# Side-chain replacements in a minibinder against a VanZ family protein

The target was a VanZ family protein from Gammaproteobacteria.

Target sequence: MRPLAVLGALGWMGVLFWLSAQPDLPSPVELPYGDKFSHFTAYGILSGLYLLSMRRCGGYTLGQVLLAAVLATLYGISDEWHQSFVPGRSPDVWDVVADASGALAAAFLLRWLLSPRPSV

Starting binder sequence: NEEEKEKEKQKKQNIKALSEAIDFLKAFRDFIRNLEPNLDDDEKLDYKEVIAFIEIMIAFLEIFLKFQQ

Co-folded model of the target and the binder:
Amino acid sequence: MRPLAVLGALGWMGVLFWLSAQPDLPSPVELPYGDKFSHFTAYGILSGLYLLSMRRCGGYTLGQVLLAAVLATLYGISDEWHQSFVPGRSPDVWDVVADASGALAAAFLLRWLLSPRPSV
Amino acid sequence: NEEEKEKEKQKKQNIKALSEAIDFLKAFRDFIRNLEPNLDDDEKLDYKEVIAFIEIMIAFLEIFLKFQQ
């Protein structure tokens, strides 16, 4: 296990929890899906840190990518459940879809970026 | 003009929350940077990647902060 990446993931989880506890944190732009983009990006970052925390032997396996994405998505689900206790916040299943999509995209991207390349 | 007062109050709360999160991330980044002299070679690889992720987090939240103002 890579301890600095674990600390990064825990720190970001804390930030996401703090921000989700705010009654109304609108999207950064007045666009129809700005909130979904925020979920996509936030949980993509988390998934990337989860993958980074795993041991790498030459490259990441597909199983490690999927585990990172599942763990990030499960945290997103727990965050939606937590939002049911926050006044002015309502849980949204489409936020979970955005979380999962971002988690998968980032984990695959990080795997691609950190894969060993053949010498040419 | 109660709607405008409520919107301004929420805007100030959002700015405060984002500013506190950004300050935390900057402090966390600096803490990680202070660990660098004591890291072995494997941990130094983690160090560069983790710092990059923290910088992305800060940039992401600063975009939110900019649009709240």

All structures and binding outcomes described here were computed, and none was measured experimentally.

(1) With Y47→I + M57→W + F60→Q, computed binding went down sharply from the starting sequence, the first baseline. In the binder's second helix, M57 had packed against target W12, I45 and L49, and F60 against target W12, S38 and T41, while Y47 only grazed the target. No reliable complex was predicted. Tryptophan may have crowded this largely nonpolar patch, or glutamine covered it poorly.

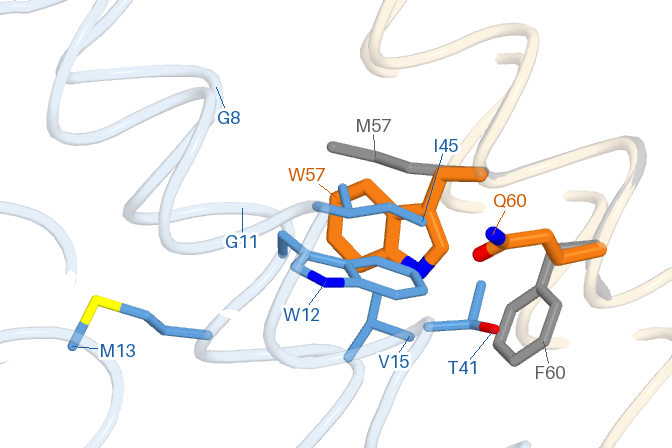
M57→W + F60→Q overlaid on the baseline pose near target W12, T41 and I45, with old side chains gray, new ones orange and target residues blue. Each close-up shows one of several predicted models, with close polar atoms joined by dashes; a bond that most other predictions lack is treated as absent in the text.

(2) The design Q10→A + F53→V + L61→N + I63→Y was expected to be a weaker binder, and its position on the target was uncertain. Binder F53 had spanned target I45, G48, L49 and L110, L61 had lain against target W12, and Q10 against target D24. I63 had no consistent partner. Shrinking F53 and making L61 polar plausibly removed useful hydrophobic surface.

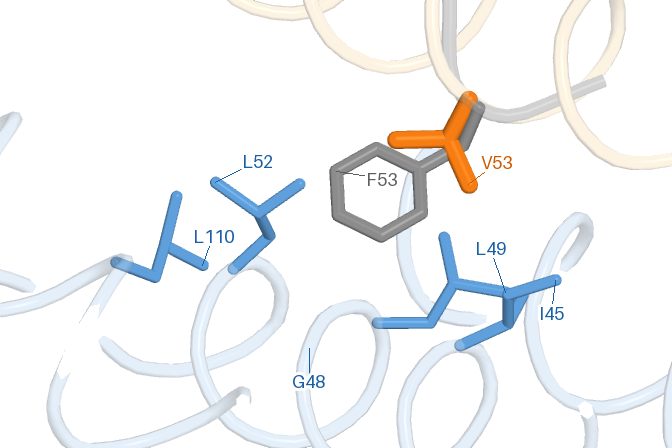
F53→V beside target I45, G48, L49 and L110.

(3) L25→I + L61→F was expected to hurt considerably. Binder L25, in the first helix, had touched target V15, and binder L61 had touched target W12. The new design could not be placed with confidence. Both replacements kept hydrophobic character, which suggests that shape mattered at one or both sites.

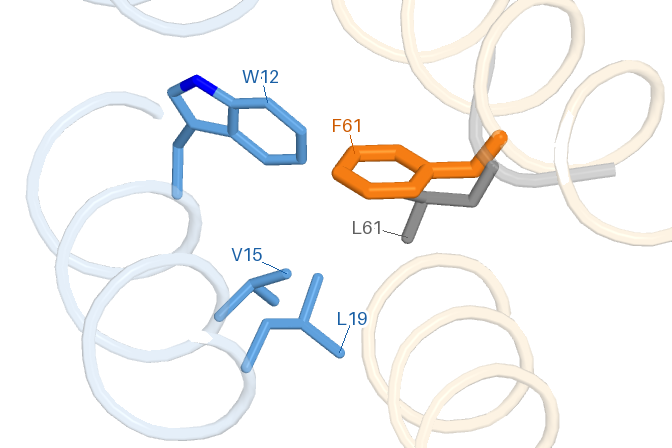
L61→F overlaid on the baseline pose near target W12, V15 and L19.

(4) Computed binding fell steeply with A21→L + F28→L + E49→D + M57→L. Binder A21 had sat at the edge of contact with target V15, W18 and L19, and F28 had covered target L7 and G8. E49 had met target L52 and L114, and M57 the patch around target W12. Without a dependable complex, the loss could not be traced to any one replacement.

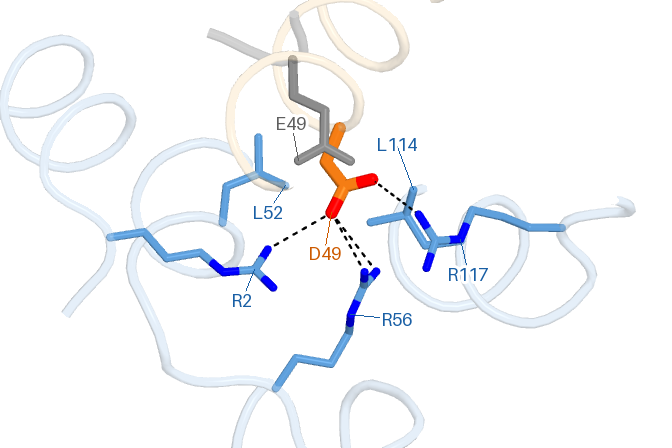
E49→D among target R2, L52, R56 and L114.

(5) K7→A + Q10→D + E49→V was expected to give a much stronger binder and became the baseline. Binder V49 kept the contact with target L52, though not L114, and a nonpolar side chain probably suited this leucine better than a carboxylate had. In the first helix, position 10 switched from target D24 to P23, while position 7 remained without a steady partner. Binder Q13 gained a hydrogen bond to target Q22 and packing on P23, and binder L45 reached target L114, although some second-helix packing was lost.

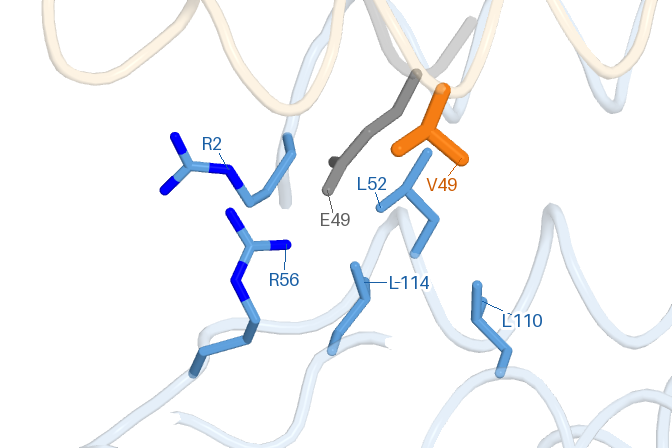
E49→V near target L52, R56 and L114.

(6) Computed binding went up with F28→L + F60→L, and both were carried forward. Binder L28 retained target L7 but lost G8, and L60 only brushed target T41 and I45. Meanwhile, binder A21 gained target V15, and F31 and I32 both gained target L7. Removing the rings may have let the first helix settle closer. F28→L had also appeared in design 4, so it was evidently tolerable in a different combination.

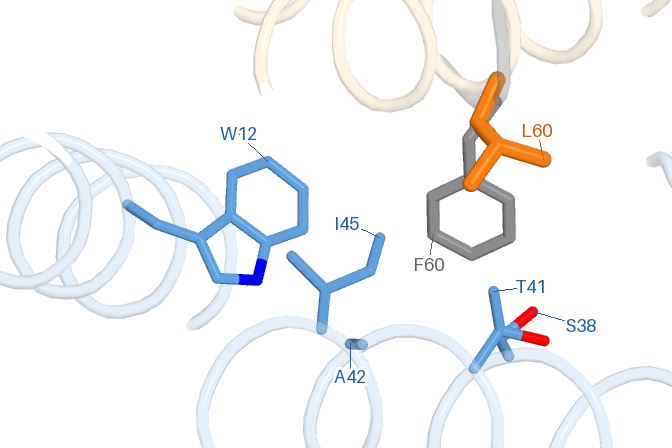
F60→L near target W12, T41 and I45.

(7) N14→D + L60→Y lowered computed binding. Binder D14 touched target L25, as the asparagine had. Y60 packed against target W12 and T41 and hydrogen-bonded to the backbone of S38, but binder A21 lost target V15. The added contacts thus brought no net gain, perhaps because the ring held the first helix away or the new charge at position 14 was unfavorable.

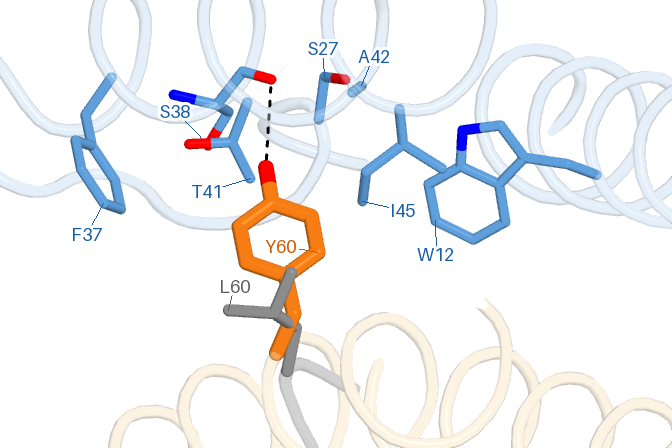
L60→Y among target W12, S38 and T41.

(8) The design E20→Y + D46→E + V49→T was expected to be a far weaker binder. Binder D46 had formed salt bridges with target R2 and R56. The longer E46 lost both, hydrogen-bonding instead to the backbone of target L4 and A5. T49 brought a hydroxyl group to the contact with target L52, and Y20 packed against target W18. Binder I32 gained target L4, but L39 lost it and A21 lost target V15. The broken salt bridges were a likely cost.

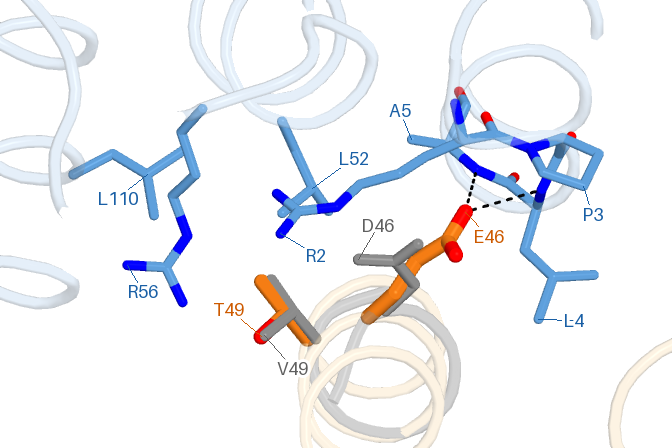
D46→E + V49→T near target R2, L4, A5, L52 and R56.

(9) K11→R + I56→L + F64→L + F67→Y was expected to help, and this design became the baseline. Binder L56 packed against target I45, which isoleucine had only skimmed. L64 gave up target P28 and lay just within reach of S38, while Y67 kept the ring contact with P28. Position 11 still had no regular partner. Binder L25 gained target W12, and L60 gained target T41 and A42, suggesting a snugger central fit.

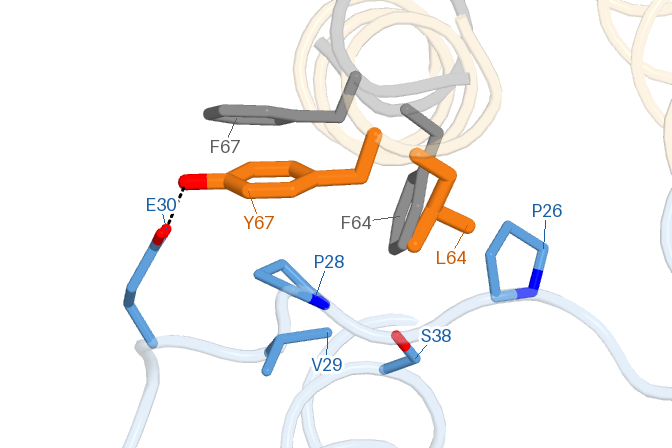
F67→Y + F64→L near target P28 and S38.

(10) Computed binding dropped a long way with N14→H + L56→R + Q68→F, and no trustworthy pose emerged. Binder N14 and Q68 had made only marginal contact with the target loop from Q22 to P26. L56 had packed against target I45, so placing a charge on that hydrophobic surface was a plausible cause.

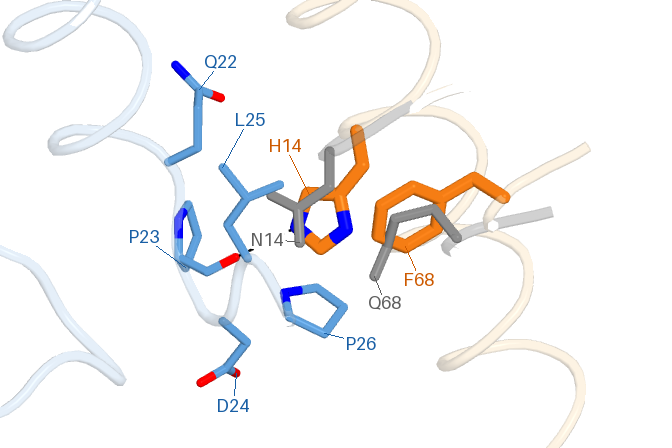
N14→H + Q68→F beside the target loop from Q22 to P26.

(11) L25→M + F53→G + L60→H was expected to weaken binding. Binder M25 preserved the contacts with target W12 and V15. G53 kept only a trace of contact with target I45, where phenylalanine had covered I45, G48 and L49, and glycine also tends to destabilize helices. The more polar H60 touched target S38 and T41 but lost W12 and A42, and binder L61 lost target L19. Reduced hydrophobic packing probably accounted for the decline.

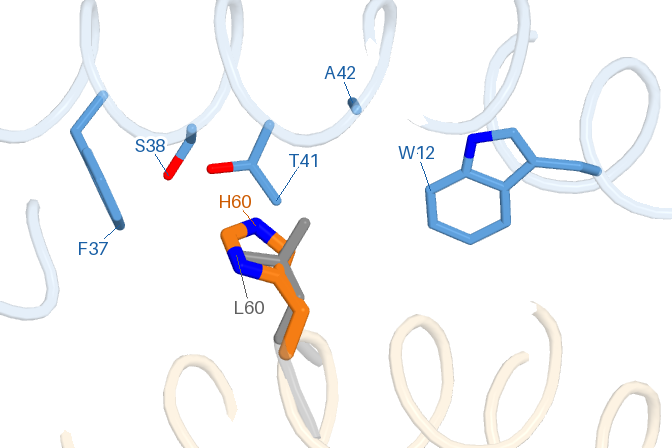
L60→H near target W12, S38, T41 and A42.

(12) With D10→W + Q13→V, computed binding went down. Binder W10 touched target D24 as well as P23, but V13 could not make glutamine's hydrogen bond to target Q22 and scarcely reached P23. This loop seemed to favor a polar partner over added hydrophobic bulk.

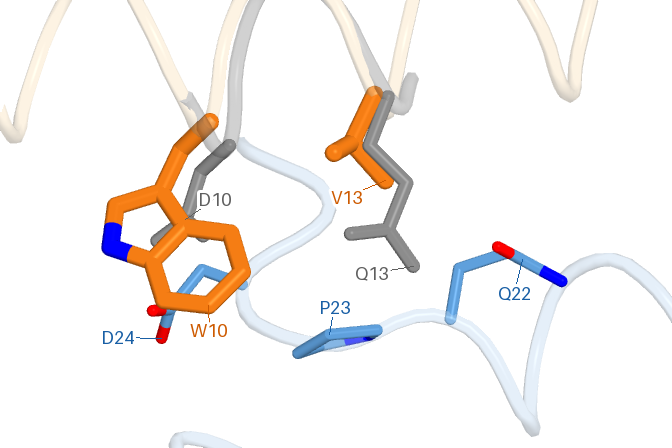
D10→W + Q13→V beside target Q22, P23 and D24.

(13) L18→I + F53→Y left computed binding essentially unchanged, and the baseline was kept. Binder Y53 covered target I45, G48 and L49 just as phenylalanine had, while I18 largely withdrew from target L19. Binder A17 gained a backbone hydrogen bond to target W18, and Y67 reached target E30, but L60 lost target W12, T41 and A42. These shifts may have offset one another.

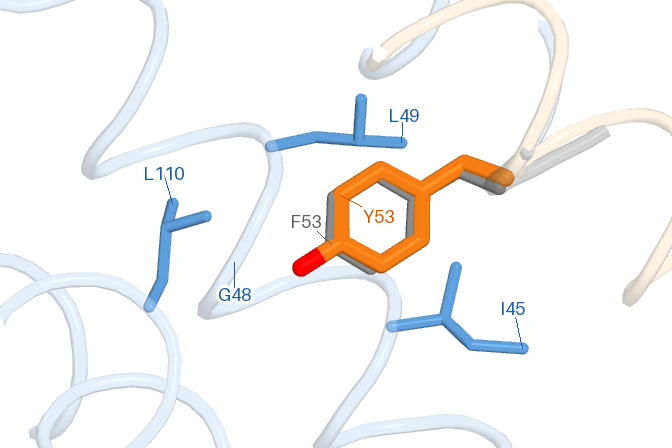
F53→Y against target I45, G48 and L49.

(14) L28→A + L64→R was expected to hurt badly. Binder A28 no longer reached target L7, and the loss extended along the first helix, where F24 lost target G11 and L25 lost target W12 and V15. R64 packed against target S38. Position 28 may have needed a substantial side chain to seat this helix, although the arginine could also have disturbed the fit.

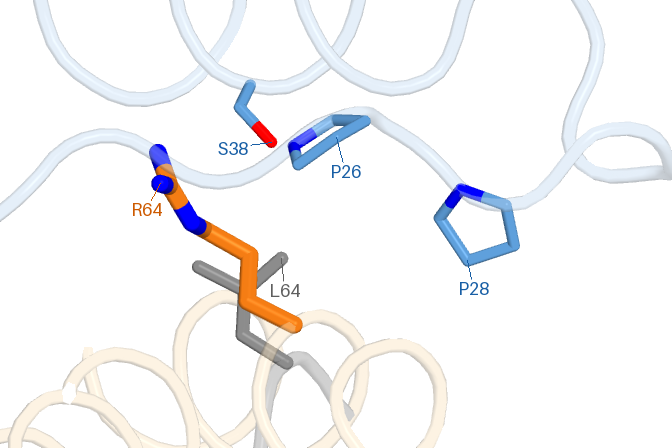
L64→R near target P26, P28 and S38.

(15) The design E43→K + M57→V was expected to bind much more weakly, and no convincing complex was obtained. Binder M57 had bridged target W12 and I45, a span that the short, branched valine would probably struggle to fill. E43 had only grazed target R2, P3 and L4, but reversing its charge near the arginine could have added repulsion.

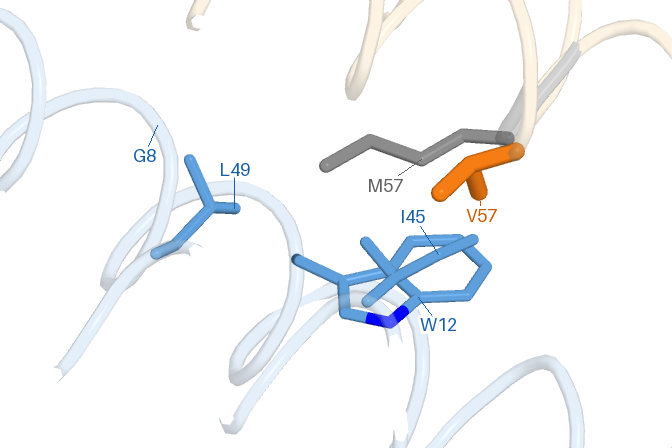
M57→V overlaid on the baseline pose near target W12, I45 and L49.

(16) Computed binding declined with D42→E + L61→N. Binder E42 kept the salt bridge to target R2 but lost the backbone hydrogen bond to that residue. N61 made only slight contact with target W12 and L19, both of which leucine had packed against. As in design 2, asparagine appeared a poor match for this nonpolar site.

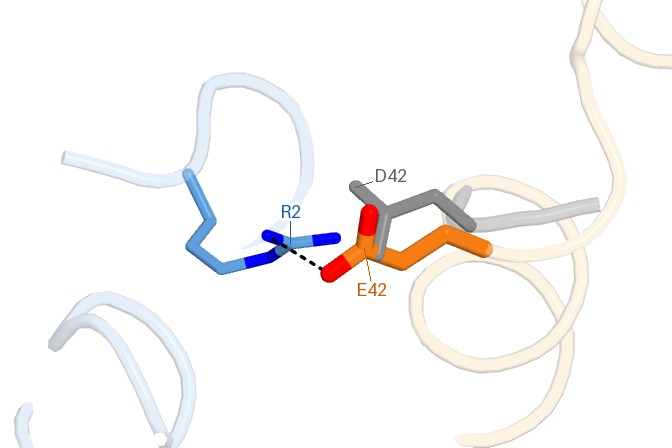
D42→E beside target R2.

(17) L45→T + Y67→W was expected to give a stronger binder, and both replacements were retained. Binder W67 extended across target S27, P28, L31 and G34, where tyrosine had packed only against P28, and neighboring Q68 gained a hydrogen bond to the backbone of target P26. T45 gave up most of the contact with target L114. The broader ring was the likelier source of the gain, though it was not tested alone.

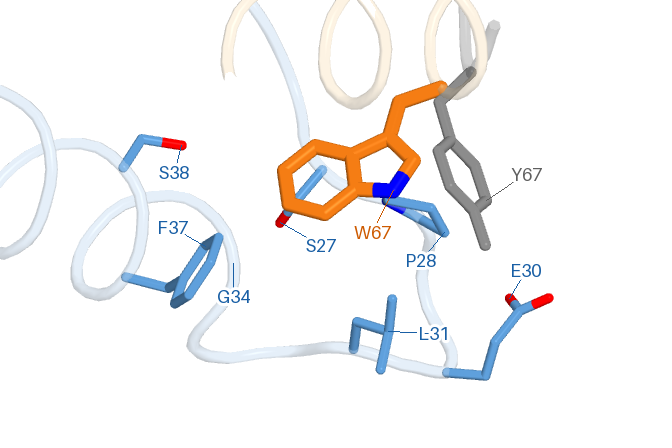
Y67→W among target S27, P28, L31 and G34.

Design 17 was the best overall and was expected to be a far stronger binder than the starting sequence, with a confidently predicted interface. It combined the replacements from designs 5, 6, 9 and 17.

Final binder sequence: NEEEKEAEKDRKQNIKALSEAIDFLKALRDFIRNLEPNLDDDEKTDYKVVIAFIELMIALLEILLKWQQ

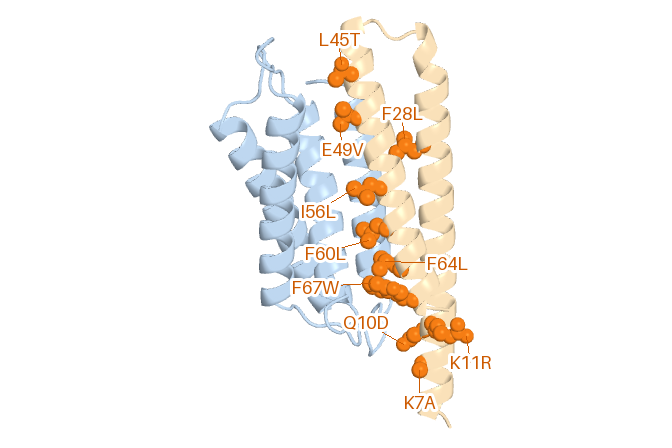
The final complex, with the target pale blue, the binder pale orange and side chains that differ from the start shown as orange spheres.

The predictions favored a hydrophobic center with polar contacts at either end, although every design combined replacements and individual preferences remain inferences. On the binder's first helix, F24, L25, L28, F31 and I32 covered target L7, G11, W12 and V15. On the second, the favored pattern was valine at 49 against target L52, an aromatic ring at 53 over target I45, G48 and L49, methionine at 57 between target W12 and I45, and leucines at 56, 60 and 61 around the same patch. At one end, aspartates at binder 42 and 46 paired with target R2, with D46 also reaching R56. At the other, binder Q13, N14 and Q68 hydrogen-bonded to the target loop from Q22 to P26, and W67 spread over target P28 and its neighbors.

The predictions disfavored designs that put polar or charged residues into the hydrophobic center, removed the ring at binder 53, cut position 28 to alanine, replaced M57 or lengthened either of those aspartates. Fit appeared to matter more than bulk, since predicted binding improved in designs that exchanged phenylalanine for leucine at binder 28, 60 and 64, and in the one that placed a larger ring at 67 on the rim of the interface.